The target was a DUF1854 domain-containing protein from the TACK group.

Target sequence: MNDELKAIDPKTVKVLKAGLDTVDISVNGKLYSNVIPRKPFPLSHPEVVLLCTEDGREIGVIEDCRKLDAKSRGELEKVLDVIYYIPRIKRINKIDHKEQKYVWKVEIEEGKDIEIVTWSRCVRIMPDGRIFIKDVNGHYYEVRSLSSLDLKSKILLGTMI

Starting nanobody, numbered sequentially along its chain: QVQLQESGGGLVQAGGSLRLSCAASGSISANIRVGWYRQAPGKQRELVAVIKGTIKRYADSVKGRFTISRDNAKNTVYLQMDSLRPEDTAVYYCNAKYGFGGYTEYWGQGTQVTVSS

Predicted complex (target, then binder):
């Protein structure tokens, strides 16, 4: 298959109905049911949204979902937020080494304490200063920047770099 | 490999309640997406509730009647179903999606819920 992925003009997009995992959407007046939205670059370009049919065929790409009308953007983001949720770490309380894995006890910005299990090489530092931690299941957790952490948290994070 | 096992289904009169459980053989950390699906005879499987992190979402047909919750210590997700109606009759399936973007997927075997009038 040698089809180019088609850019979708955001002005032509209307999200008609949002389900839990899918949206019903109009693109250039054409109706699509049960469309699965995806983020091809969820860490670096979270504004880019790929629209797929239920059977996995690509309808096209919205290069910047921030250009959608407010209702359509909101409905689309409800589905995407479930798929691509990244908790933000406010504080690191403890990291224990157990059986070749590391168990992190952290507080997320919502104020809840959670447990993260990682391998040893789990920290990615982005050029803009964001820091991502990848757990053993492939999920990401974000630290906004080193300056967002208290001293204890910085020291603990440093033991994993 | 994660194995998922549903339990708690059965026969209940309309207006009654049931609590379904989905026990996982592996970790169901807070960031793993777990959904309850149902399939009635002759109908397509539909997602009725999903939990991931702090996010809980419900299909319109069950909002206010069903509650999804997670007990991480027991590696178990629950679906509390209240004010049951005959149209809730279906086989209920637990589904877990692992990895960022949810590309690795596991299904349970299903549990029958039958709501009599």
């Amino acid at each position: 298959m040698n089809d180019e992925l088609k850019a979708i003009d955001p002005k032509t997009v209307k999200v008609l109905k949002a389900g839990l995992d899918t949206v019903d959407i109009s693109v250039n007046g054409k109706l699509y049911s049960n469309v699965i939205p995806r983020k091809p670059f969820p860490l670096s370009h979270p504004e880019v949204v790929l629209l797929c049919t239920e059977d996995g065929r690509e309808i096209g790409v919205i290069e910047d979902c921030r250009k959608l009308d407010a209702k359509s953007r909101g409905e689309l983001e409800k589905v995407l937020d479930v798929i691509y949720y990244i908790p933000r770490i406010k504080r690191i309380n403890k990291i224990d080494h157990k059986e070749q894995k590391y168990v992190w006890k952290v507080e997320i910005e919502e104020g809840k304490d959670i447990e993260i299990v990682t391998w040893s090489r789990c920290v990615r530092i982005m050029p803009d200063g964001r820091i991502f931690i990848k757990d053993v299941n492939g999920h990401y957790y974000e630290v906004r920047s080193l300056s967002s952490l208290d001293l204890k948290s910085k020291i603990l994070l440093g033991t994993m770099i | 490999q994660v194995q998922l096992q549903e339990s708690g289904g059965g026969l209940v009169q309309a207006g009654g309640s049931l609590r379904l459980s989905c026990a996982a053989s592996g970790s169901i950390s807070a960031n793993i997406r777990v959904g309850w699906y149902r399939q009635a005879p002759g109908k397509q499987r539909e997602l009725v509730a999903v939990i991931k992190g702090t996010i809980k979402r419900y299909a319109d047909s069950v909002k206010g009647r069903f509650t999804i919750s997670r007990d991480n210590a027991k590696n178990t997700v629950y679906l509390q179903m209240d004010s049951l109606r005959p149209e809730d009759t279906a086989v209920y399936y637990c589904n877990a999606k692992y990895g960022f973007g949810g590309y690795t997927e596991y299904w349970g075997q299903g549990t029958q819920v039958t709501v009599s009038s």

Every structure and binding effect that follows was predicted by computation; none was measured.

## Candidate 1: N31Y

We begin in the binder's CDR1, where Asn31 lay against target Pro87, His139 and Tyr141, its backbone hydrogen-bonded to His139. In the predictions, the N31Y change seemed to hurt. Tyrosine reached target Tyr85 but left His139, and several CDR2 contacts disappeared, so the ring may have been too bulky here.

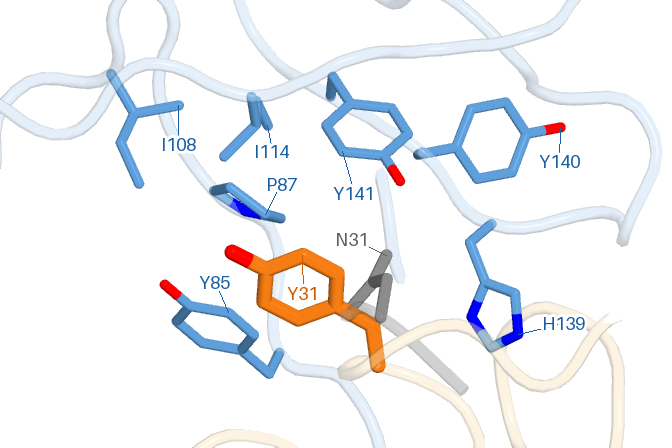
N31Y near target Tyr85, Pro87, His139 and Tyr141, with the old side chain gray, the new one orange and target residues blue. In every panel, a dashed line is a polar contact in that particular model; the description keeps to bonds found in a majority of the models.

## Candidate 2: N31L/G99D

Next came N31L/G99D, changing the same asparagine along with CDR3's Gly99, whose backbone bonded to target Asn137 and His139. Predicted binding was diminished. Leu31 found no lasting partner, while Asp99 formed a salt bridge with target Arg38 and a hydrogen bond to Tyr84. These apparently could not make up for the lost backbone bonds, including the one from binder Phe100 to target Gly138.

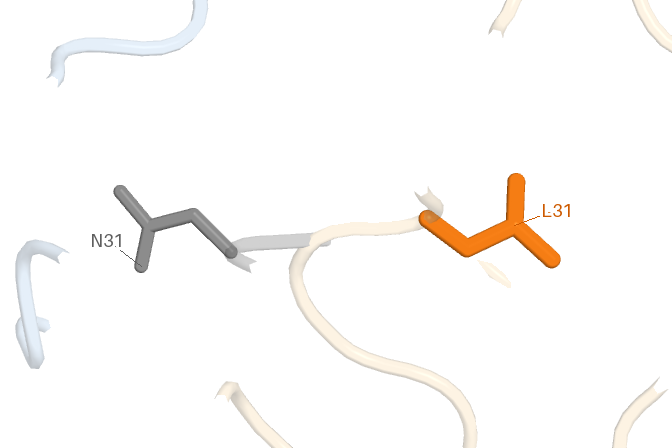
N31L, with the old binder laid onto the new pose and no target residue close enough to draw.

## Candidate 3: G53A

Gly53, in CDR2, only grazed target Tyr85. Carrying G53A, the binder was predicted to bind like the incumbent, still the starting design. The added methyl rested on Tyr85, but contacts with target Asp21, Val82 and Glu110 were lost elsewhere, perhaps cancelling the gain.

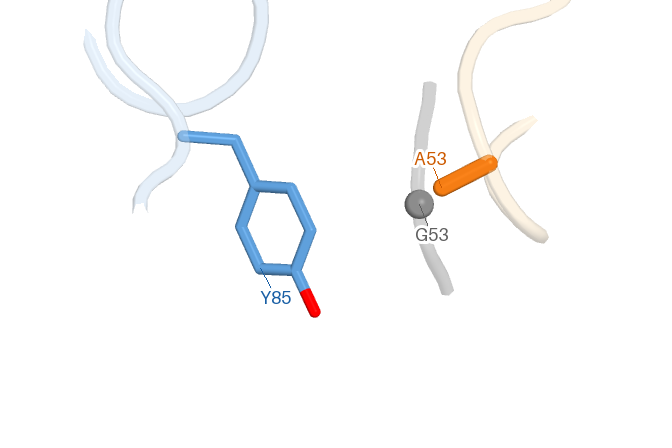
G53A beside target Tyr85.

## Candidate 4: T54G/Y103F

Binder Thr54 sat against target Glu110, and CDR3's Tyr103 against Arg38. Following T54G/Y103F, the target was expected to be bound worse than by the incumbent. Gly54 merely brushed target Tyr85, and Phe103 hardly reached Arg38. Either loss of packing could have been responsible.

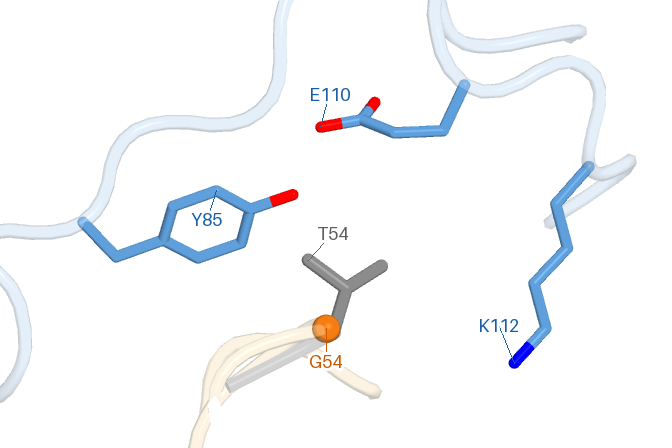
T54G with target Tyr85, Glu110 and Lys112.

## Candidate 5: I55H/R57I

In CDR2, Ile55 covered target Asp81, Val82 and Tyr85, while Arg57 lay along Lys78 and Val82 and bonded to the Lys78 backbone. The I55H/R57I mutant was predicted to bind less avidly than the incumbent. Both new side chains settled on target Leu20 instead. Giving up the helix around Val82 was the likely cost.

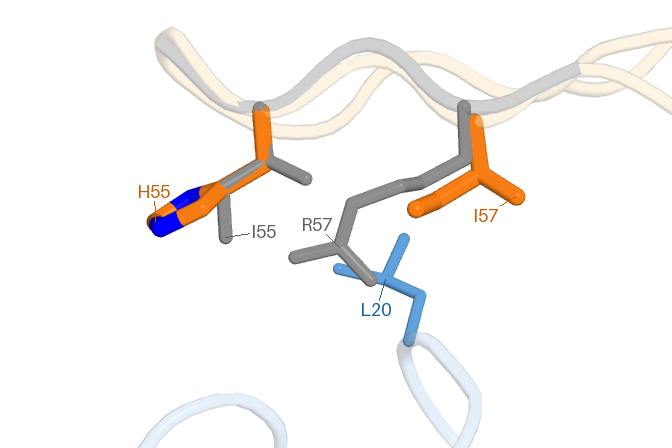
I55H/R57I near target Leu20, with the old binder laid onto the new pose.

## Candidate 6: G101R

Gly101, in CDR3, offered just a backbone hydrogen bond to target Arg38. The G101R change seemed to help predicted binding, and it became the incumbent. Arginine bonded to the backbone of target Lys39 and Pro40 and leaned on Pro42, while binder Thr54 gained a bond to Tyr85. Reaching backbone carbonyls with a long hydrogen-bond donor probably outweighed losing the salt bridge from binder Lys97 to target Asp21.

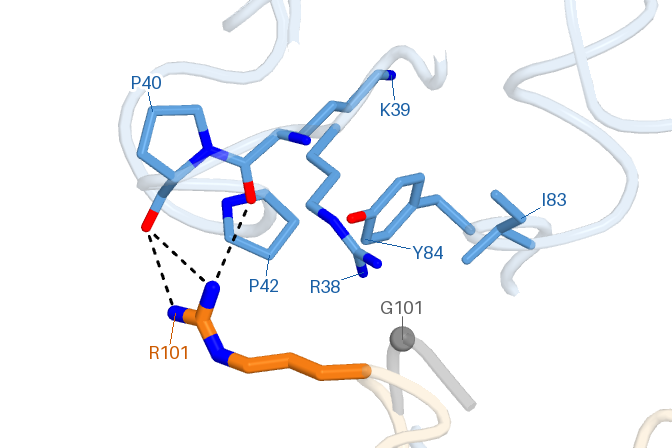
G101R with target Arg38, Lys39, Pro40 and Pro42.

## Candidate 7: A30L

Here we examined A30L, at a CDR1 alanine with no stable target contact. Computed binding was essentially unaffected, and the incumbent stayed. Leucine only skimmed target Tyr85, Pro87, Ile108 and Ile114, presumably burying too little surface to matter.

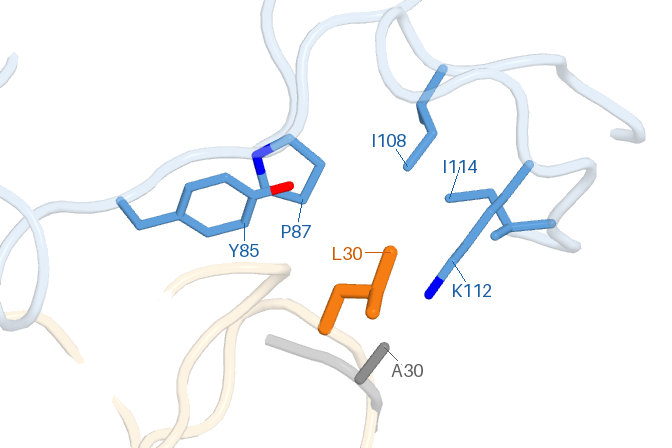
A30L near target Tyr85, Pro87, Ile108 and Ile114.

## Candidate 8: R57L/Y58V

In the incumbent's CDR2, Arg57 rested on target Val82, and Tyr58 scarcely met Leu20. Carrying R57L/Y58V, the binder was predicted to bind far worse. The pose shifted, Leu57 moved onto Leu20, and Val58 remained peripheral. Binder Thr54 and Ile55 both lost their hold on target Tyr85, suggesting that the pair had unseated CDR2.

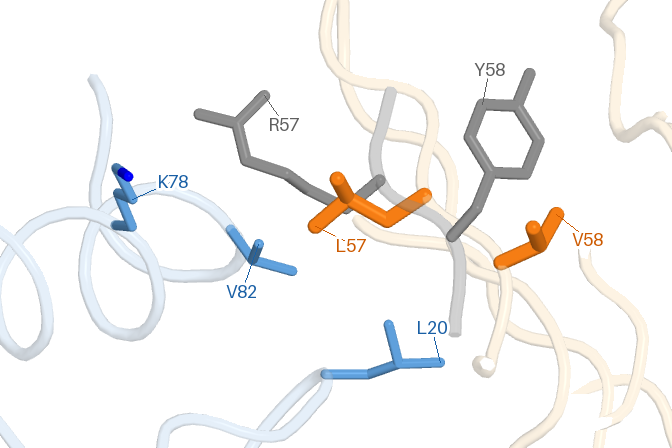
R57L/Y58V with target Leu20, Lys78 and Val82.

## Candidate 9: T54D/G99H

Binder Thr54 bonded to target Tyr85 and touched Glu110, while Gly99 paired backbone to backbone with Asn137. Following T54D/G99H, modelled binding was far weaker than the incumbent's. Asp54 made a salt bridge with target Lys112, and His99 turned to Ile83 and Tyr84. The old bonds were gone, and binder Arg101 now sat near target Arg124, where like charges may have added to the cost.

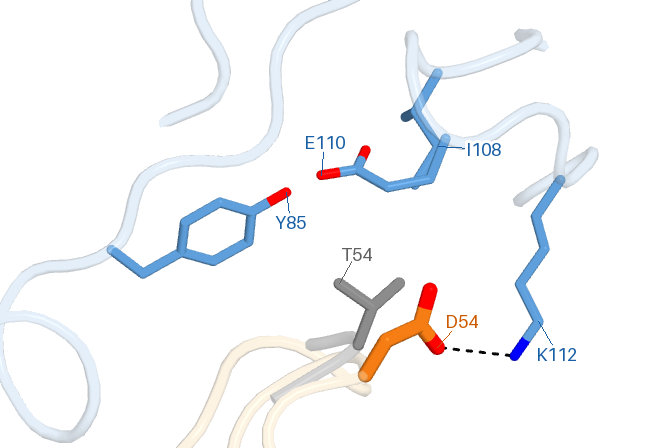
T54D with target Tyr85, Glu110 and Lys112.

## Candidate 10: Y103F

Binder Tyr103 by now made only glancing contact with target Arg38. The Y103F mutant was expected to bind much as the incumbent did, and was set aside. Phenylalanine was equally detached, so the hydroxyl apparently mattered little. That pointed to T54G as the likelier liability in candidate 4, although the background had changed.

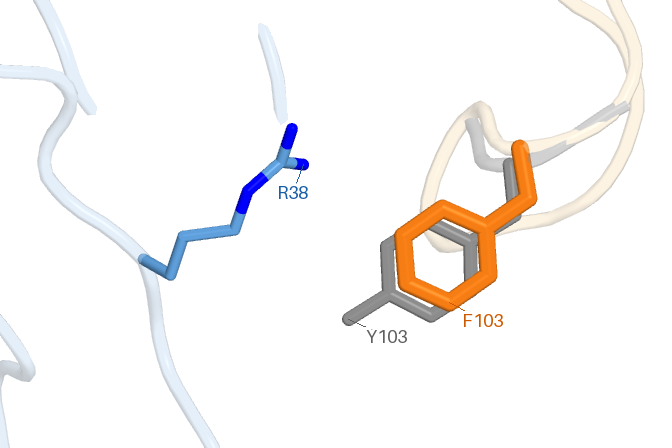
Y103F beside target Arg38.

## Candidate 11: Y58M/G99Y

Binder Tyr58 was still at the fringe of target Leu20, and Gly99 still bonded to the Asn137 backbone. The Y58M/G99Y change seemed to hurt predicted binding badly. Met58 stayed marginal, whereas Tyr99 pressed on target Ile83 and Tyr84 without the backbone bond, and binder Phe100 lost target Leu43. As with histidine, a ring at 99 may have crowded CDR3, though neither was tested alone.

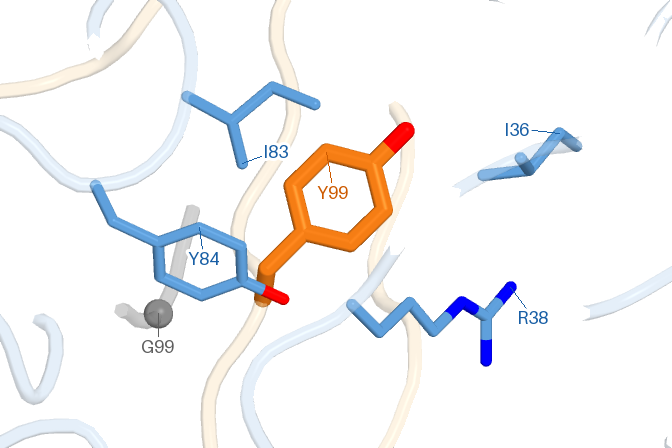
G99Y near target Arg38, Ile83 and Tyr84, with the old binder laid onto the new pose.

## Candidate 12: R57G/A59I

With R57G/A59I we returned to CDR2, where Arg57 lay on target Val82 and Ala59 just brushed Leu20. Predicted binding was greatly diminished. No reliable pose emerged, so contacts could not explain the result. Every replacement of Arg57 had now fared worse, though always alongside another substitution.

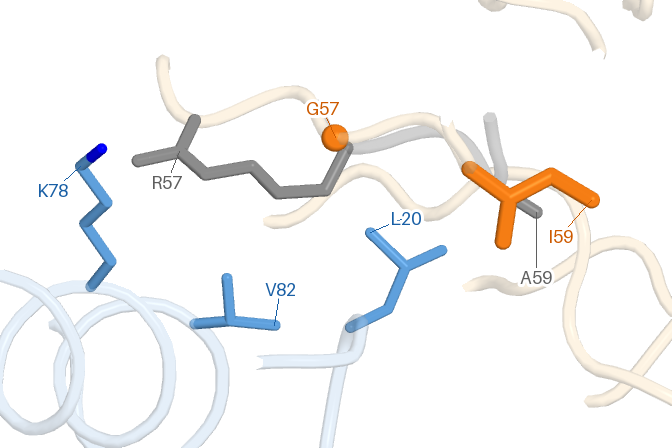
R57G/A59I with target Leu20, Lys78 and Val82.

## Candidate 13: K52A/Y98D

CDR2's Lys52 bonded to the backbone of target Ile83 and lay against Ile83 and Tyr85, while CDR3's Tyr98 touched Asn137. Carrying K52A/Y98D, the binder was predicted to bind better, and this candidate became the incumbent. The pose shifted: Ala52 nestled against target Val82 and Tyr85, Asp98 had no consistent partner, and binder Ser29 took over target His139 from Asn31. A small nonpolar residue may have suited this hydrophobic patch better than lysine, but the two substitutions were never separated.

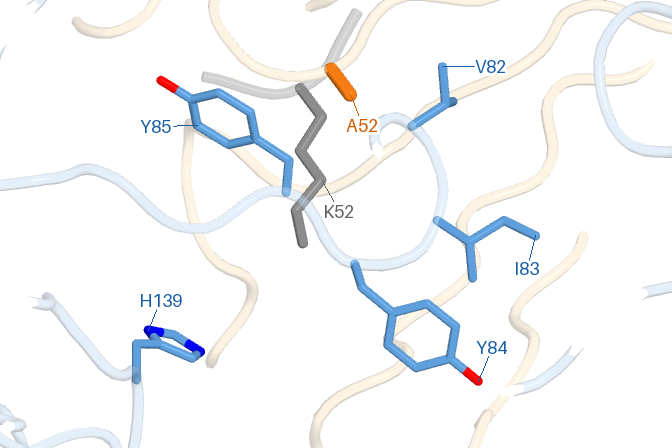
K52A with target Val82, Ile83, Tyr84 and Tyr85.

## Candidate 14: G99A

In the new pose, binder Gly99 only skirted target Pro42, Ile83 and Tyr84. Following G99A, the target was expected to be bound about as well as by the incumbent, which was retained. The methyl fitted against Ile83 and Tyr84, and binder Ser27 and Asp98 gained hydrogen bonds to target Asn137 and His139. The contacts did not explain why no clear gain followed.

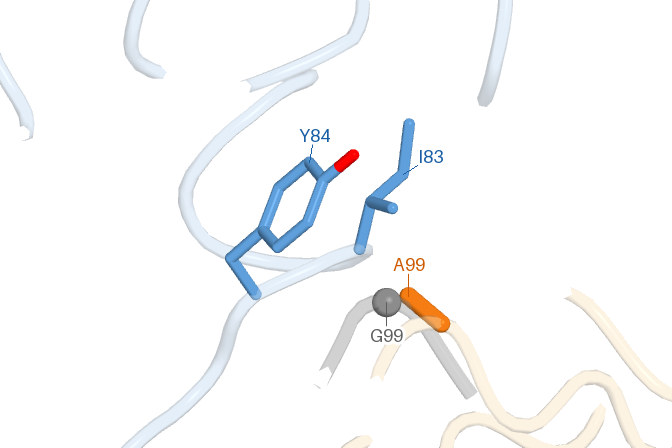
G99A beside target Ile83 and Tyr84.

## Candidate 15: G99A/Y103F

This candidate changed the loosely engaged Gly99 together with Tyr103, which now lay on target Arg38 and Ile83. The G99A/Y103F mutant was predicted to bind more avidly than the incumbent, and replaced it. Ala99 again met target Ile83 and Tyr84, and Phe103 extended its contacts to Tyr84. Shedding the hydroxyl may have let ring and methyl share that nonpolar surface. Each substitution had been neutral alone, but Y103F only before the pose shifted, so we could not tell whether both were needed.

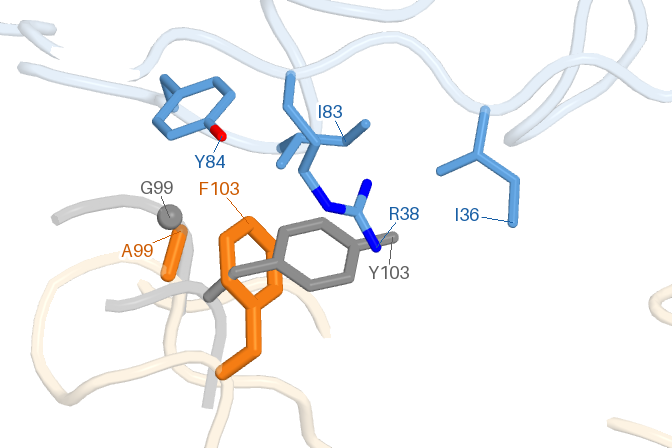
G99A/Y103F with target Ile36, Arg38, Ile83 and Tyr84.

## What the target wanted

The best design overall carried K52A/Y98D/G99A/G101R/Y103F. It was predicted to bind far better than the start, with a confidently modelled interface.

Final sequence: QVQLQESGGGLVQAGGSLRLSCAASGSISANIRVGWYRQAPGKQRELVAVIAGTIKRYADSVKGRFTISRDNAKNTVYLQMDSLRPEDTAVYYCNAKDAFRGFTEYWGQGTQVTVSS

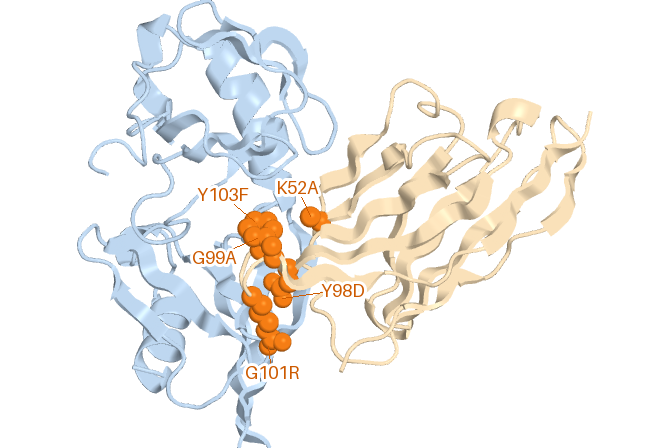
The final complex, with the target pale blue, the binder pale orange and side chains that differ from the start as orange spheres.

The predictions favored nonpolar cover for the target's stretch from Val82 to Ile86. Binder Val50, Ala52 and Ile55 gathered on Val82, the last two also on Tyr85. Ala99 and Phe103 covered Ile83 and Tyr84, while Phe100, never varied, spanned Pro42, Tyr84, Ile86, His139 and Tyr140. Small side chains suited positions 52 and 99, and aromatic ones served at 100 and 103.

Around that core, the models favored hydrogen-bonding residues. Binder Ser27 met target Asn137, Ser29 and Asp98 met His139, Asn31 met Tyr141, and Thr54 met Glu110, while Arg33 kept its salt bridge with Asp21. Long arginines reached the target's backbone, from position 57 to Gly19 and Leu20, and from position 101 to Asn137 in the final pose.

The predictions argued against tyrosine at binder position 31. On the less certain evidence of paired substitutions, they also disfavored replacing Thr54 or Arg57 and putting a ring or an acid at 99. A new salt bridge was no guarantee: both candidates whose new aspartate formed one gave up existing hydrogen bonds and were predicted to bind worse.